Designing a nanobody against a Bradyrhizobium DUF6894 protein

The surface this nanobody covers is built from helices, strands and loops, and it mixes hydrophobic side chains with acidic and other polar ones. It belongs to a DUF6894 domain-containing protein from Bradyrhizobium, of which the sequence shown may be a single domain.

Target sequence: MPRYFFHIHDGHSVLDDVGLDLPDISAARTTAIELSGEILKHDVMDPLLHYISWQVEVSDSPELGGRSLFVLQFSVEG

Starting nanobody (VHH): EVQLVESGGGVVQPGGSLRLSCAASGFTDSFGKMYWYRQAAGIERELIAAIFSSGDTAYVDSVKGRFTISRDNSENTMYLQMNSLRAEDTGLYYCARLELVFLPGGRVEFEESWGQGTLVTVSS

Co-folded model of the target and the binder:
């Protein structure tokens, strides 16, 4: 089972050095969406916290410079 | 373990200025998201200002234009410059840090760290 790493970038990188074994990239996308929801729920409780751009990068490596499989990008445009 | 220590509180007249400091230690390799909260007697603690990992800042309306949050990454210190102070700014001021931690099983945890607070009194 491939292992996927879910890095968070918001002007600074928070690297996932744990990872998760998942059957395919579709499962990785679902996991990335769920993770994004957790982050959004935590930040939405305060109206000051959700005006920044950030992303979840799904990678095949626990380190920067691995293969980026896909990215979920979040921003607020006004 | 993350440790946060506030300083710079004191007694000041209305219209005066104070600069609060929050010295931070014990976090991994990022300063993270940092916050200033304040608590007046008998009231729940309120968020007043934030500085994000990007360096972007945000403020509640009641302090906009009067308070400025900043940080010095080389000294691991966050600041709150408070100008044009009013009696309603009196309270205990806390700094806080939010850290996202990756856990096994594709989970995340939010760890919050709080300082002990520094008292600001605005009175004539």
């Amino acid at each position: 089972m491939p292992r996927y790493f879910f890095h968070i970038h918001d002007g600074h990188s928070v690297l996932d050095d744990v990872g998760l074994d998942l059957p395919d990239i579709s499962a990785a996308r679902t996991t990335a969406i769920e993770l994004s929801g957790e982050i959004l729920k935590h930040d939405v409780m305060d109206p000051l916290l959700h005006y920044i751009s950030w992303q979840v990068e799904v990678s095949d490596s626990p380190e920067l410079g691995g293969r980026s499989l896909f990215v979920l990008q979040f921003s607020v445009e006004g | 373990e993350v440790q946060l220590v506030e300083s710079g509180g004191g007694v000041v007249q209305p219209g005066g200025s104070l600069r609060l400091s929050c010295a931070a230690s014990g976090f991994t390799d990022s300063f993270g998201k940092m916050y200033w909260y304040r608590q007046a007697a008998g009231i729940e603690r309120e968020l007043i200002a934030a500085i994000f990992s990007s360096g972007d800042t945000a403020y509640v309306d009641s302090v906009k234009g009067r308070f400025t949050i900043s940080r010095d990454n080389s000294e691991n210190t966050m600041y709150l410059q408070m100008n044009s102070l009013r009696a309603e700014d009196t309270g205990l001021y806390y700094c806080a840090r939010l850290e996202l931690v990756f856990l096994p099983g594709g989970r995340v945890e939010f760890e919050e760290s709080w300082g002990q607070g520094t008292l600001v009194t605005v009175s004539s």

Every structure and outcome here is computed, with no affinity measurement behind it. Residues are numbered sequentially along each chain, not by an antibody scheme. Each step mutates the running best, which at first is the starting design, a binder that cannot be placed on the target with confidence.

1. Weaker or stronger in the model: the binder with F52Y? Prediction: Much stronger. The binder now takes a defined pose, in which Tyr52 of its CDR2 loop lies against target Asp46 and Leu49 and hydrogen bonds to Asp46 and the Leu49 backbone. Tyrosine adds only a hydroxyl, which probably anchors the ring to this target loop. F52Y is carried forward.

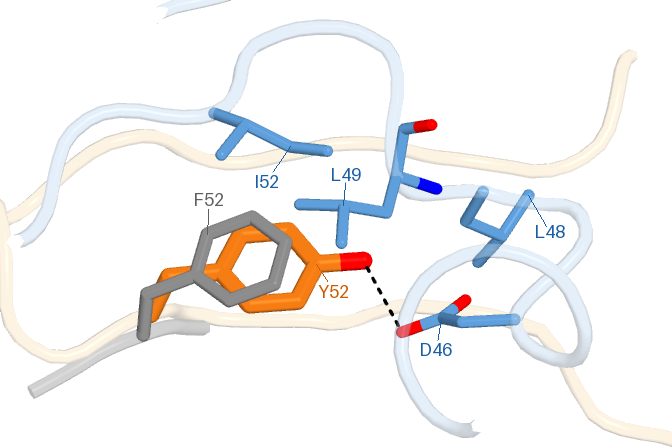
F52Y beside target Asp46, Leu48, Leu49 and Ile52, with the old side chain gray, the new one orange and target residues blue. The close-ups each come from a single predicted structure, whose polar contacts are dashed; a bond that most other predictions lack is treated as absent in the text.

2. Would the S54G, L103F variant be expected to bind less well than the running best? Prediction: Yes, far less well. Binder position 54 in CDR2 only grazes the target either way, while Phe103 in CDR3 loses leucine's light touch on target Val18. Neighboring binder Phe102 trades target Val14 and Leu15 for Leu35. CDR3 may be displaced, but the two mutations' effects cannot be separated.

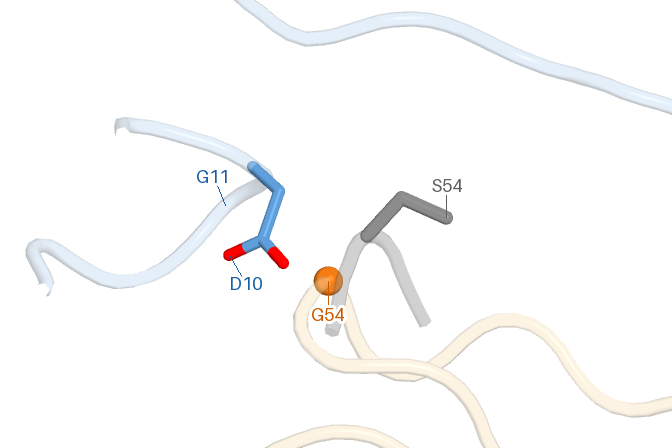
S54G near target Asp10 and Gly11.

3. Is the D56R, F102L, G106P variant a predicted improvement over the running best? Prediction: Yes, an improvement. In CDR2, Arg56 reaches target Tyr51, where aspartate has no lasting contact. In CDR3, Leu102 keeps target Val14 and Asp16, gives up Phe6, Ile8 and Leu15, and gains Leu35. Binder Pro106 settles on target Phe6, Thr31 and Leu35, plausibly supplying nonpolar surface and stiffness that glycine lacks. All three mutations join F52Y in the running best.

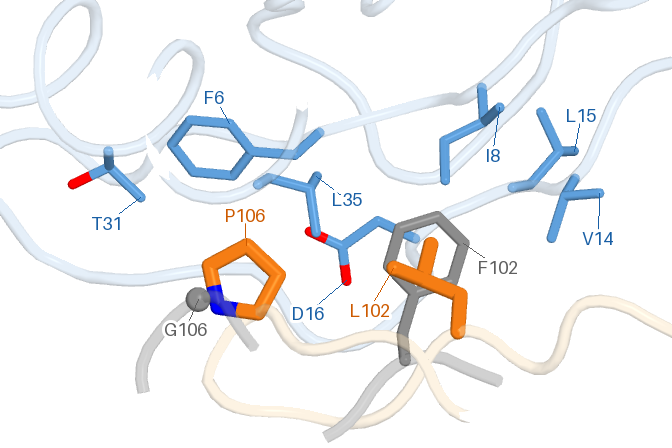
F102L and G106P among target Phe6, Val14, Asp16, Thr31 and Leu35.

4. Weaker or stronger in the model: the binder with Y52M, L102M and F110Y? Prediction: Weaker. Binder Met52 loses both of tyrosine's hydrogen bonds and merely brushes target Tyr51. In CDR3, Met102 exchanges target Val14 and Leu35 for Ile8, while Tyr110 rests on target His42 as phenylalanine does. The losses at 52 and 102 are both plausible causes.

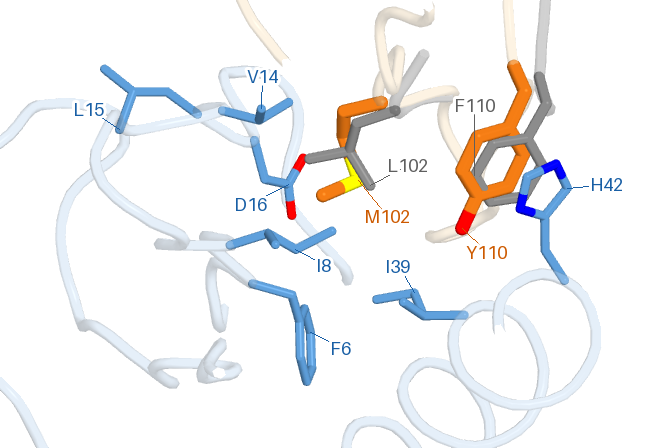
L102M and F110Y with target Ile8, Val14, Asp16, Ile39 and His42.

5. Would the S30T, L98P variant be expected to bind less well than the running best? Prediction: Yes, less well. In CDR1, Thr30 loses serine's hydrogen bond to target His12, and in CDR3, Pro98 loses leucine's contact with target His42. The salt bridge from binder Lys33 to target Asp43 also goes, as does binder Tyr52's hold on target Asp46. Proline restricts the backbone and could explain such widespread changes.

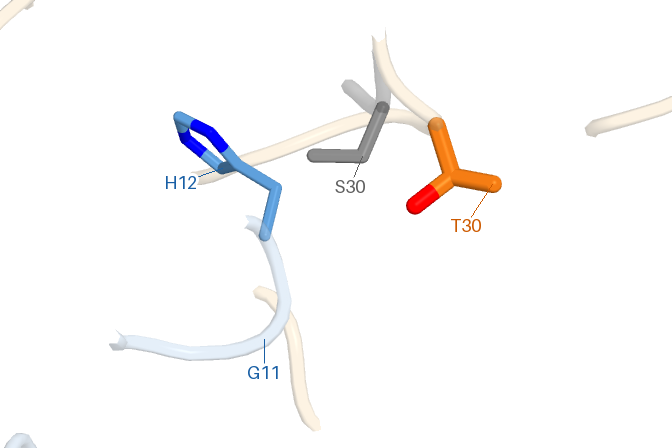
S30T near target Gly11 and His12, with the old binder laid onto the new pose.

6. Is the Y52F variant a predicted improvement over the running best? Prediction: No, it is a step backward. Without its hydroxyl, the binder's ring leaves target Asp46 and Leu49 for Tyr51 and Ile52. New contacts elsewhere, including binder Phe110 on target Ile39, do not make up the difference. This single reversal supports the importance of tyrosine's hydrogen bonds.

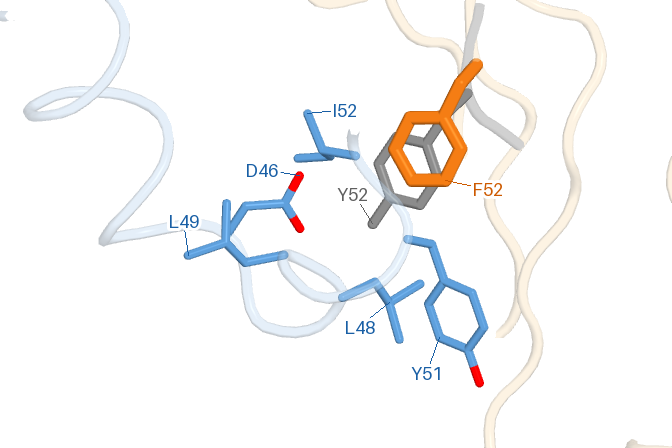
Y52F beside target Asp46, Leu49, Tyr51 and Ile52.

7. Weaker or stronger in the model: the binder with K33N, S54N and F110R? Prediction: Weaker. Short, neutral Asn33 in CDR1 cannot replace lysine's salt bridge to target Asp43. Binder Asn54 only skims target Tyr51, and binder Arg110 keeps the contact with target His42. Binder Leu100 also leaves target Ile8. The missing charge pair is a likely cost, although it is not tested alone.

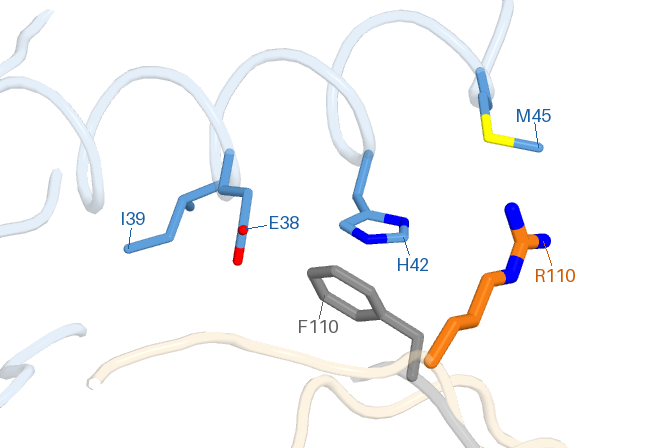
F110R near target Glu38, Ile39, His42 and Met45.

8. Would the D29S, S54N variant be expected to bind less well than the running best? Prediction: No, about as well. Ser29 in CDR1 gives up a faint contact with target His12, while binder Asn54 grazes target Tyr51 as well as Asp10. These polar exchanges at the rim seem to change little, and neither is kept.

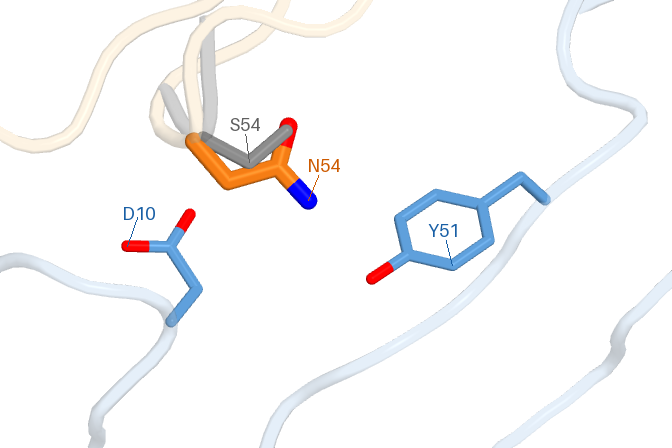
S54N near target Asp10 and Tyr51.

9. Is the A50M variant a predicted improvement over the running best? Prediction: No, it loses ground. In CDR2, Ala50 hardly reaches target Leu48, whereas methionine presses on both Leu48 and Asp46. However, binder Tyr52 loses its hydrogen bond and packing with target Asp46 and shifts toward Tyr51. The larger side chain appears to displace a more valuable interaction than it adds.

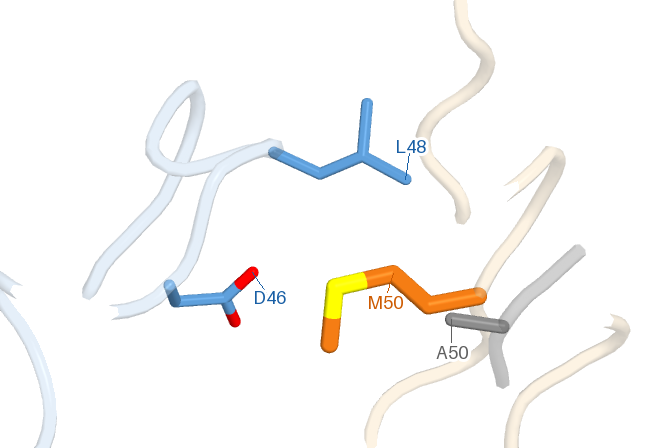
A50M beside target Asp46 and Leu48.

10. Weaker or stronger in the model: the binder with G105F? Prediction: Weaker. Phe105 in CDR3 turns a glancing contact with target Leu20 into packing, and binder Tyr52 gains a hydrogen bond to the target's Leu48 backbone. The contacts do not explain the decline. Perhaps the loop needs a backbone shape that glycine adopts more easily.

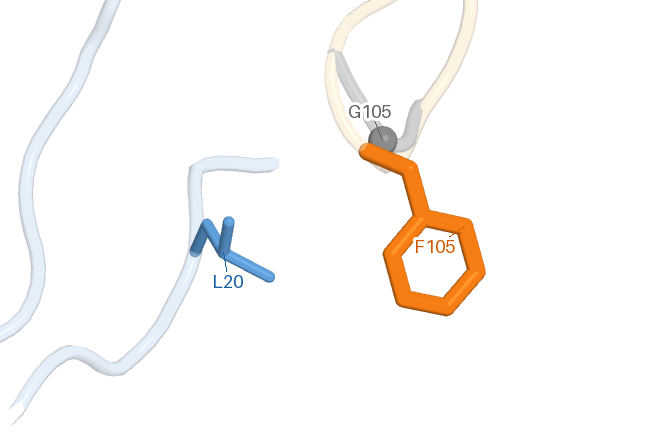
G105F beside target Leu20.

11. Would the Y52F, R56D, L102F variant be expected to bind less well than the running best? Prediction: Yes, far less well. No reliable pose remains to show what replaces binder Tyr52's hydrogen bonds or the packing of binder Arg56 and Leu102. This variant differs from the starting design only by G106P, so that proline is apparently not enough by itself.

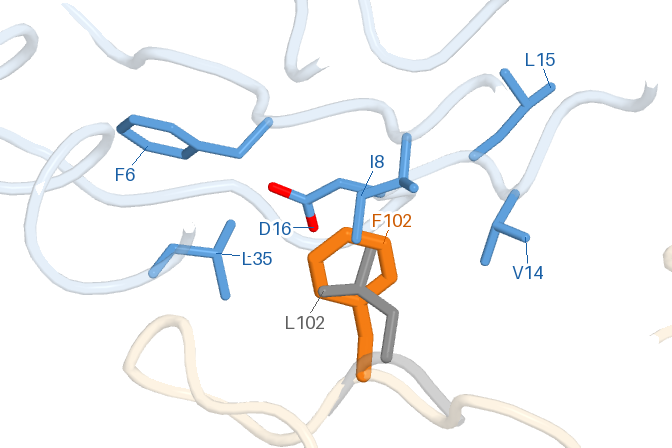
L102F with target Phe6, Ile8, Val14, Asp16 and Leu35.

12. Is the Y52F, S54R, L102V variant a predicted improvement over the running best? Prediction: No, it is a large step backward. Target Asp46 loses its hydrogen bonds from both binder Tyr52 and binder Tyr35. The shorter Val102 in CDR3 picks up target Ile8 but no longer reaches Leu35, and binder Arg54 gains a contact with target Gly11. Loosening two parts of the interface at once may account for the size of the drop.

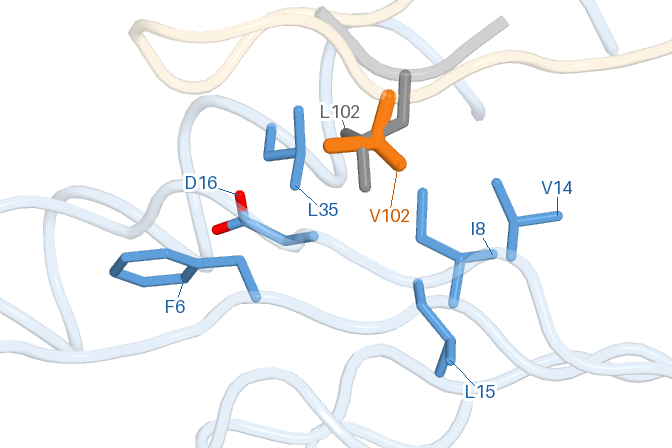
L102V among target Ile8, Val14, Asp16 and Leu35.

13. Weaker or stronger in the model: the binder with R56Y and P106W? Prediction: Much weaker. Binder Tyr56 still lies against target Tyr51. Binder Trp106 keeps target Phe6 and Thr31 and adds Asp16 and Leu20, but loses Leu35. Binder Pro104 and Val108 also leave target Val18 and Ile39, respectively, suggesting that the bulky ring disturbs how CDR3 sits, though R56Y may contribute.

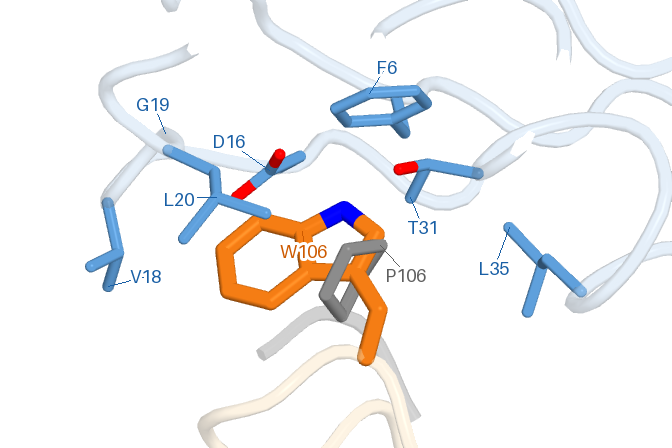
P106W among target Phe6, Asp16, Leu20, Thr31 and Leu35.

14. Would the Y52F, L102F variant be expected to bind less well than the running best? Prediction: Yes, far less well. The mutations remove the hydroxyl that bonds to target Asp46 and the leucine that meets target Leu35, and the binder again has no dependable placement. Unlike step 11, this variant retains Arg56, so even binder Arg56 and Pro106 together seem unable to secure the pose.

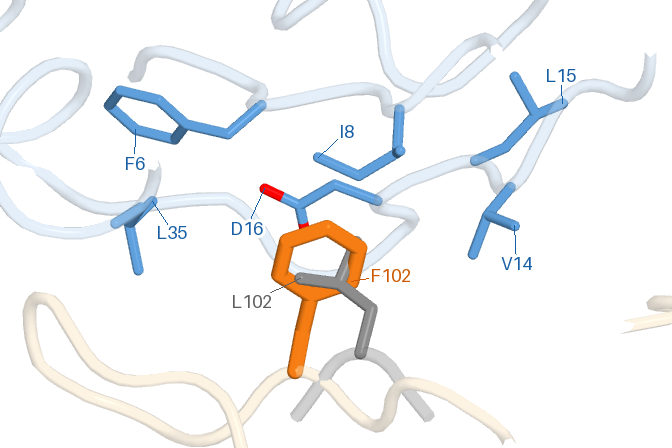
L102F with target Phe6, Ile8, Val14, Leu15, Asp16 and Leu35.

15. Is the P106L variant a predicted improvement over the running best? Prediction: No, it is a setback. Binder Leu106 keeps target Phe6 but loses Thr31 and Leu35. Its CDR3 neighbors Leu102, Pro104 and Val108 lose packing on target Leu35, Val18 and Glu38, respectively. Since leucine is also hydrophobic, proline's advantage probably lies in its compact ring and its shaping of the loop.

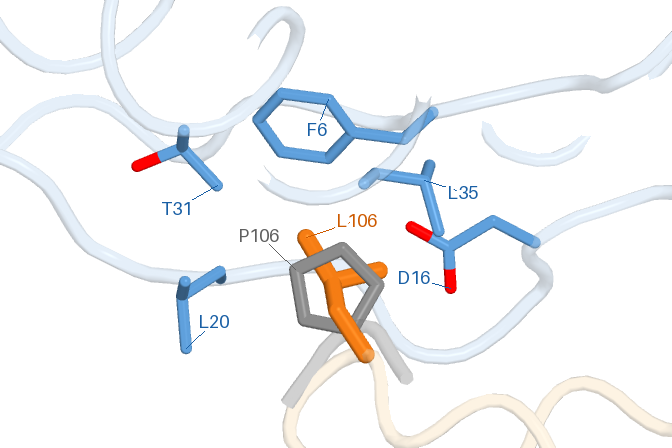
P106L near target Phe6, Thr31 and Leu35.

16. Weaker or stronger in the model: the binder with D29G, Y35V and Y52W? Prediction: Weaker. In CDR1, position 29 remains marginal, while Val35 cannot make tyrosine's hydrogen bond to target Asp46. Binder Trp52 lies on target Leu49 and Ile52 with neither of the former hydrogen bonds. Binder Phe31 gains packing elsewhere, but leaving target Asp46 without its tyrosines probably costs more.

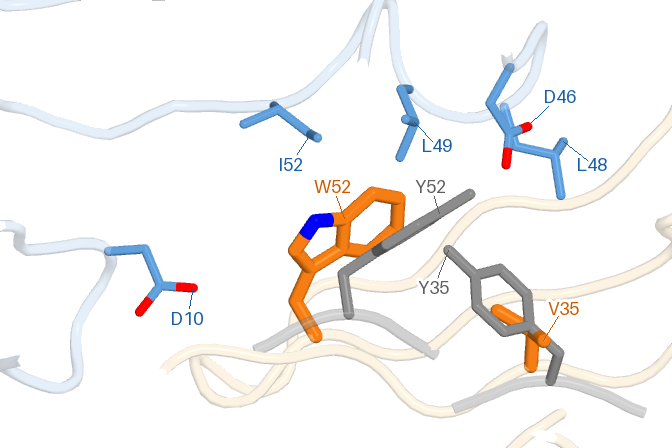
Y52W and Y35V with target Asp46, Leu48, Leu49 and Ile52.

17. Would the L102F variant be expected to bind less well than the running best? Prediction: Yes, far less well. Binder Phe102 gains target Phe6 and Ile8 but loses Leu35, while binder Val108 leaves target Ile39 and binder Ser30 no longer nestles against target His12. The ring touches more residues yet seems to fit worse. This single reversal shows that F102L, one of the mutations in step 3, matters in its own right.

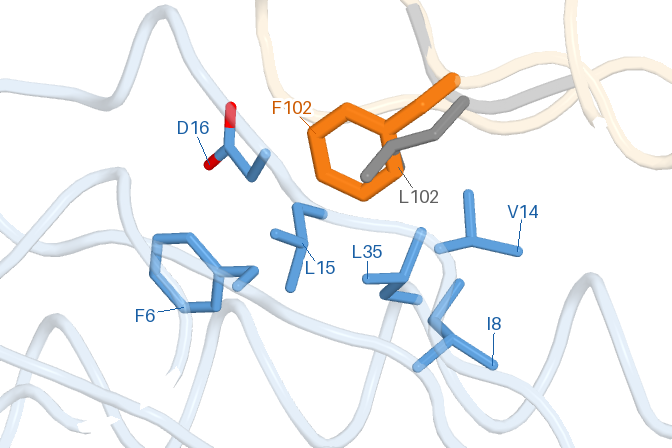
L102F among target Phe6, Ile8, Val14, Asp16 and Leu35.

18. Is the G32Y, S54N variant a predicted improvement over the running best? Prediction: Yes, an improvement. Tyr32 in CDR1 brushes target His12, where glycine has no stable contact, and binder Asn54 skims target Asp10 and Ser53. The larger change is next door, as binder Phe31 settles onto target Ile8, Asp10 and Trp54 and binder Ser30 loses its packing on His12. A repositioned CDR1 may explain the gain. The level result with S54N in step 8 hints at G32Y, but neither is tested alone. Both are kept.

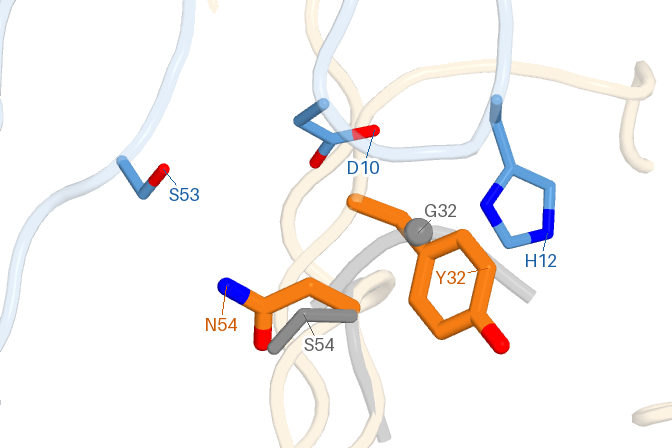
S54N and G32Y near target Asp10, His12 and Ser53.

The overall best design carries G32Y, F52Y, S54N, D56R, F102L and G106P, and is predicted to bind far better than the start.

Final sequence: EVQLVESGGGVVQPGGSLRLSCAASGFTDSFYKMYWYRQAAGIERELIAAIYSNGRTAYVDSVKGRFTISRDNSENTMYLQMNSLRAEDTGLYYCARLELVLLPGPRVEFEESWGQGTLVTVSS

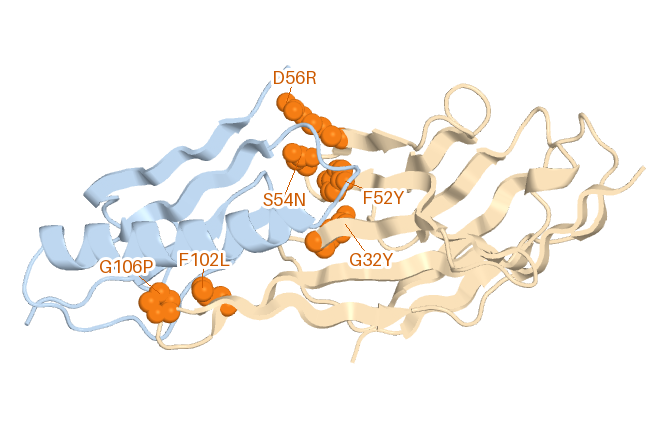
The whole final complex, with the target pale blue, the binder pale orange and side chains that differ from the start as orange spheres.

What does this target want from a binder? The predictions favor polar anchors for its acidic residues. Binder Tyr52 and Tyr35 hydrogen bond to target Asp46, and binder Lys33 pairs with target Asp43. The evidence is firmest for Tyr52, since the other two change only alongside further mutations. Nearby, a small Ala50 appears to leave that tyrosine room, while binder Leu47 and Ala58 cover target Leu48 and binder Arg56 meets target Tyr51.

In CDR3, the predictions favor compact hydrophobic side chains, above all Leu102 against target Val14, Asp16 and Leu35, and Pro106 against target Phe6, Thr31 and Leu35, with glycine retained at 105. Binder Leu100 and Val108 cover target Ile39, and binder Leu98 and Phe110 meet target His42. From CDR1, aromatic Phe31 extends the packing to target Ile8 and Trp54.

The predictions argue against removing the partners of target Asp46 and Asp43, placing phenylalanine at binder position 102, or adding bulk at binder positions 50, 105 and 106. On this surface, an extra contact is a poor trade when it pulls neighboring residues off theirs.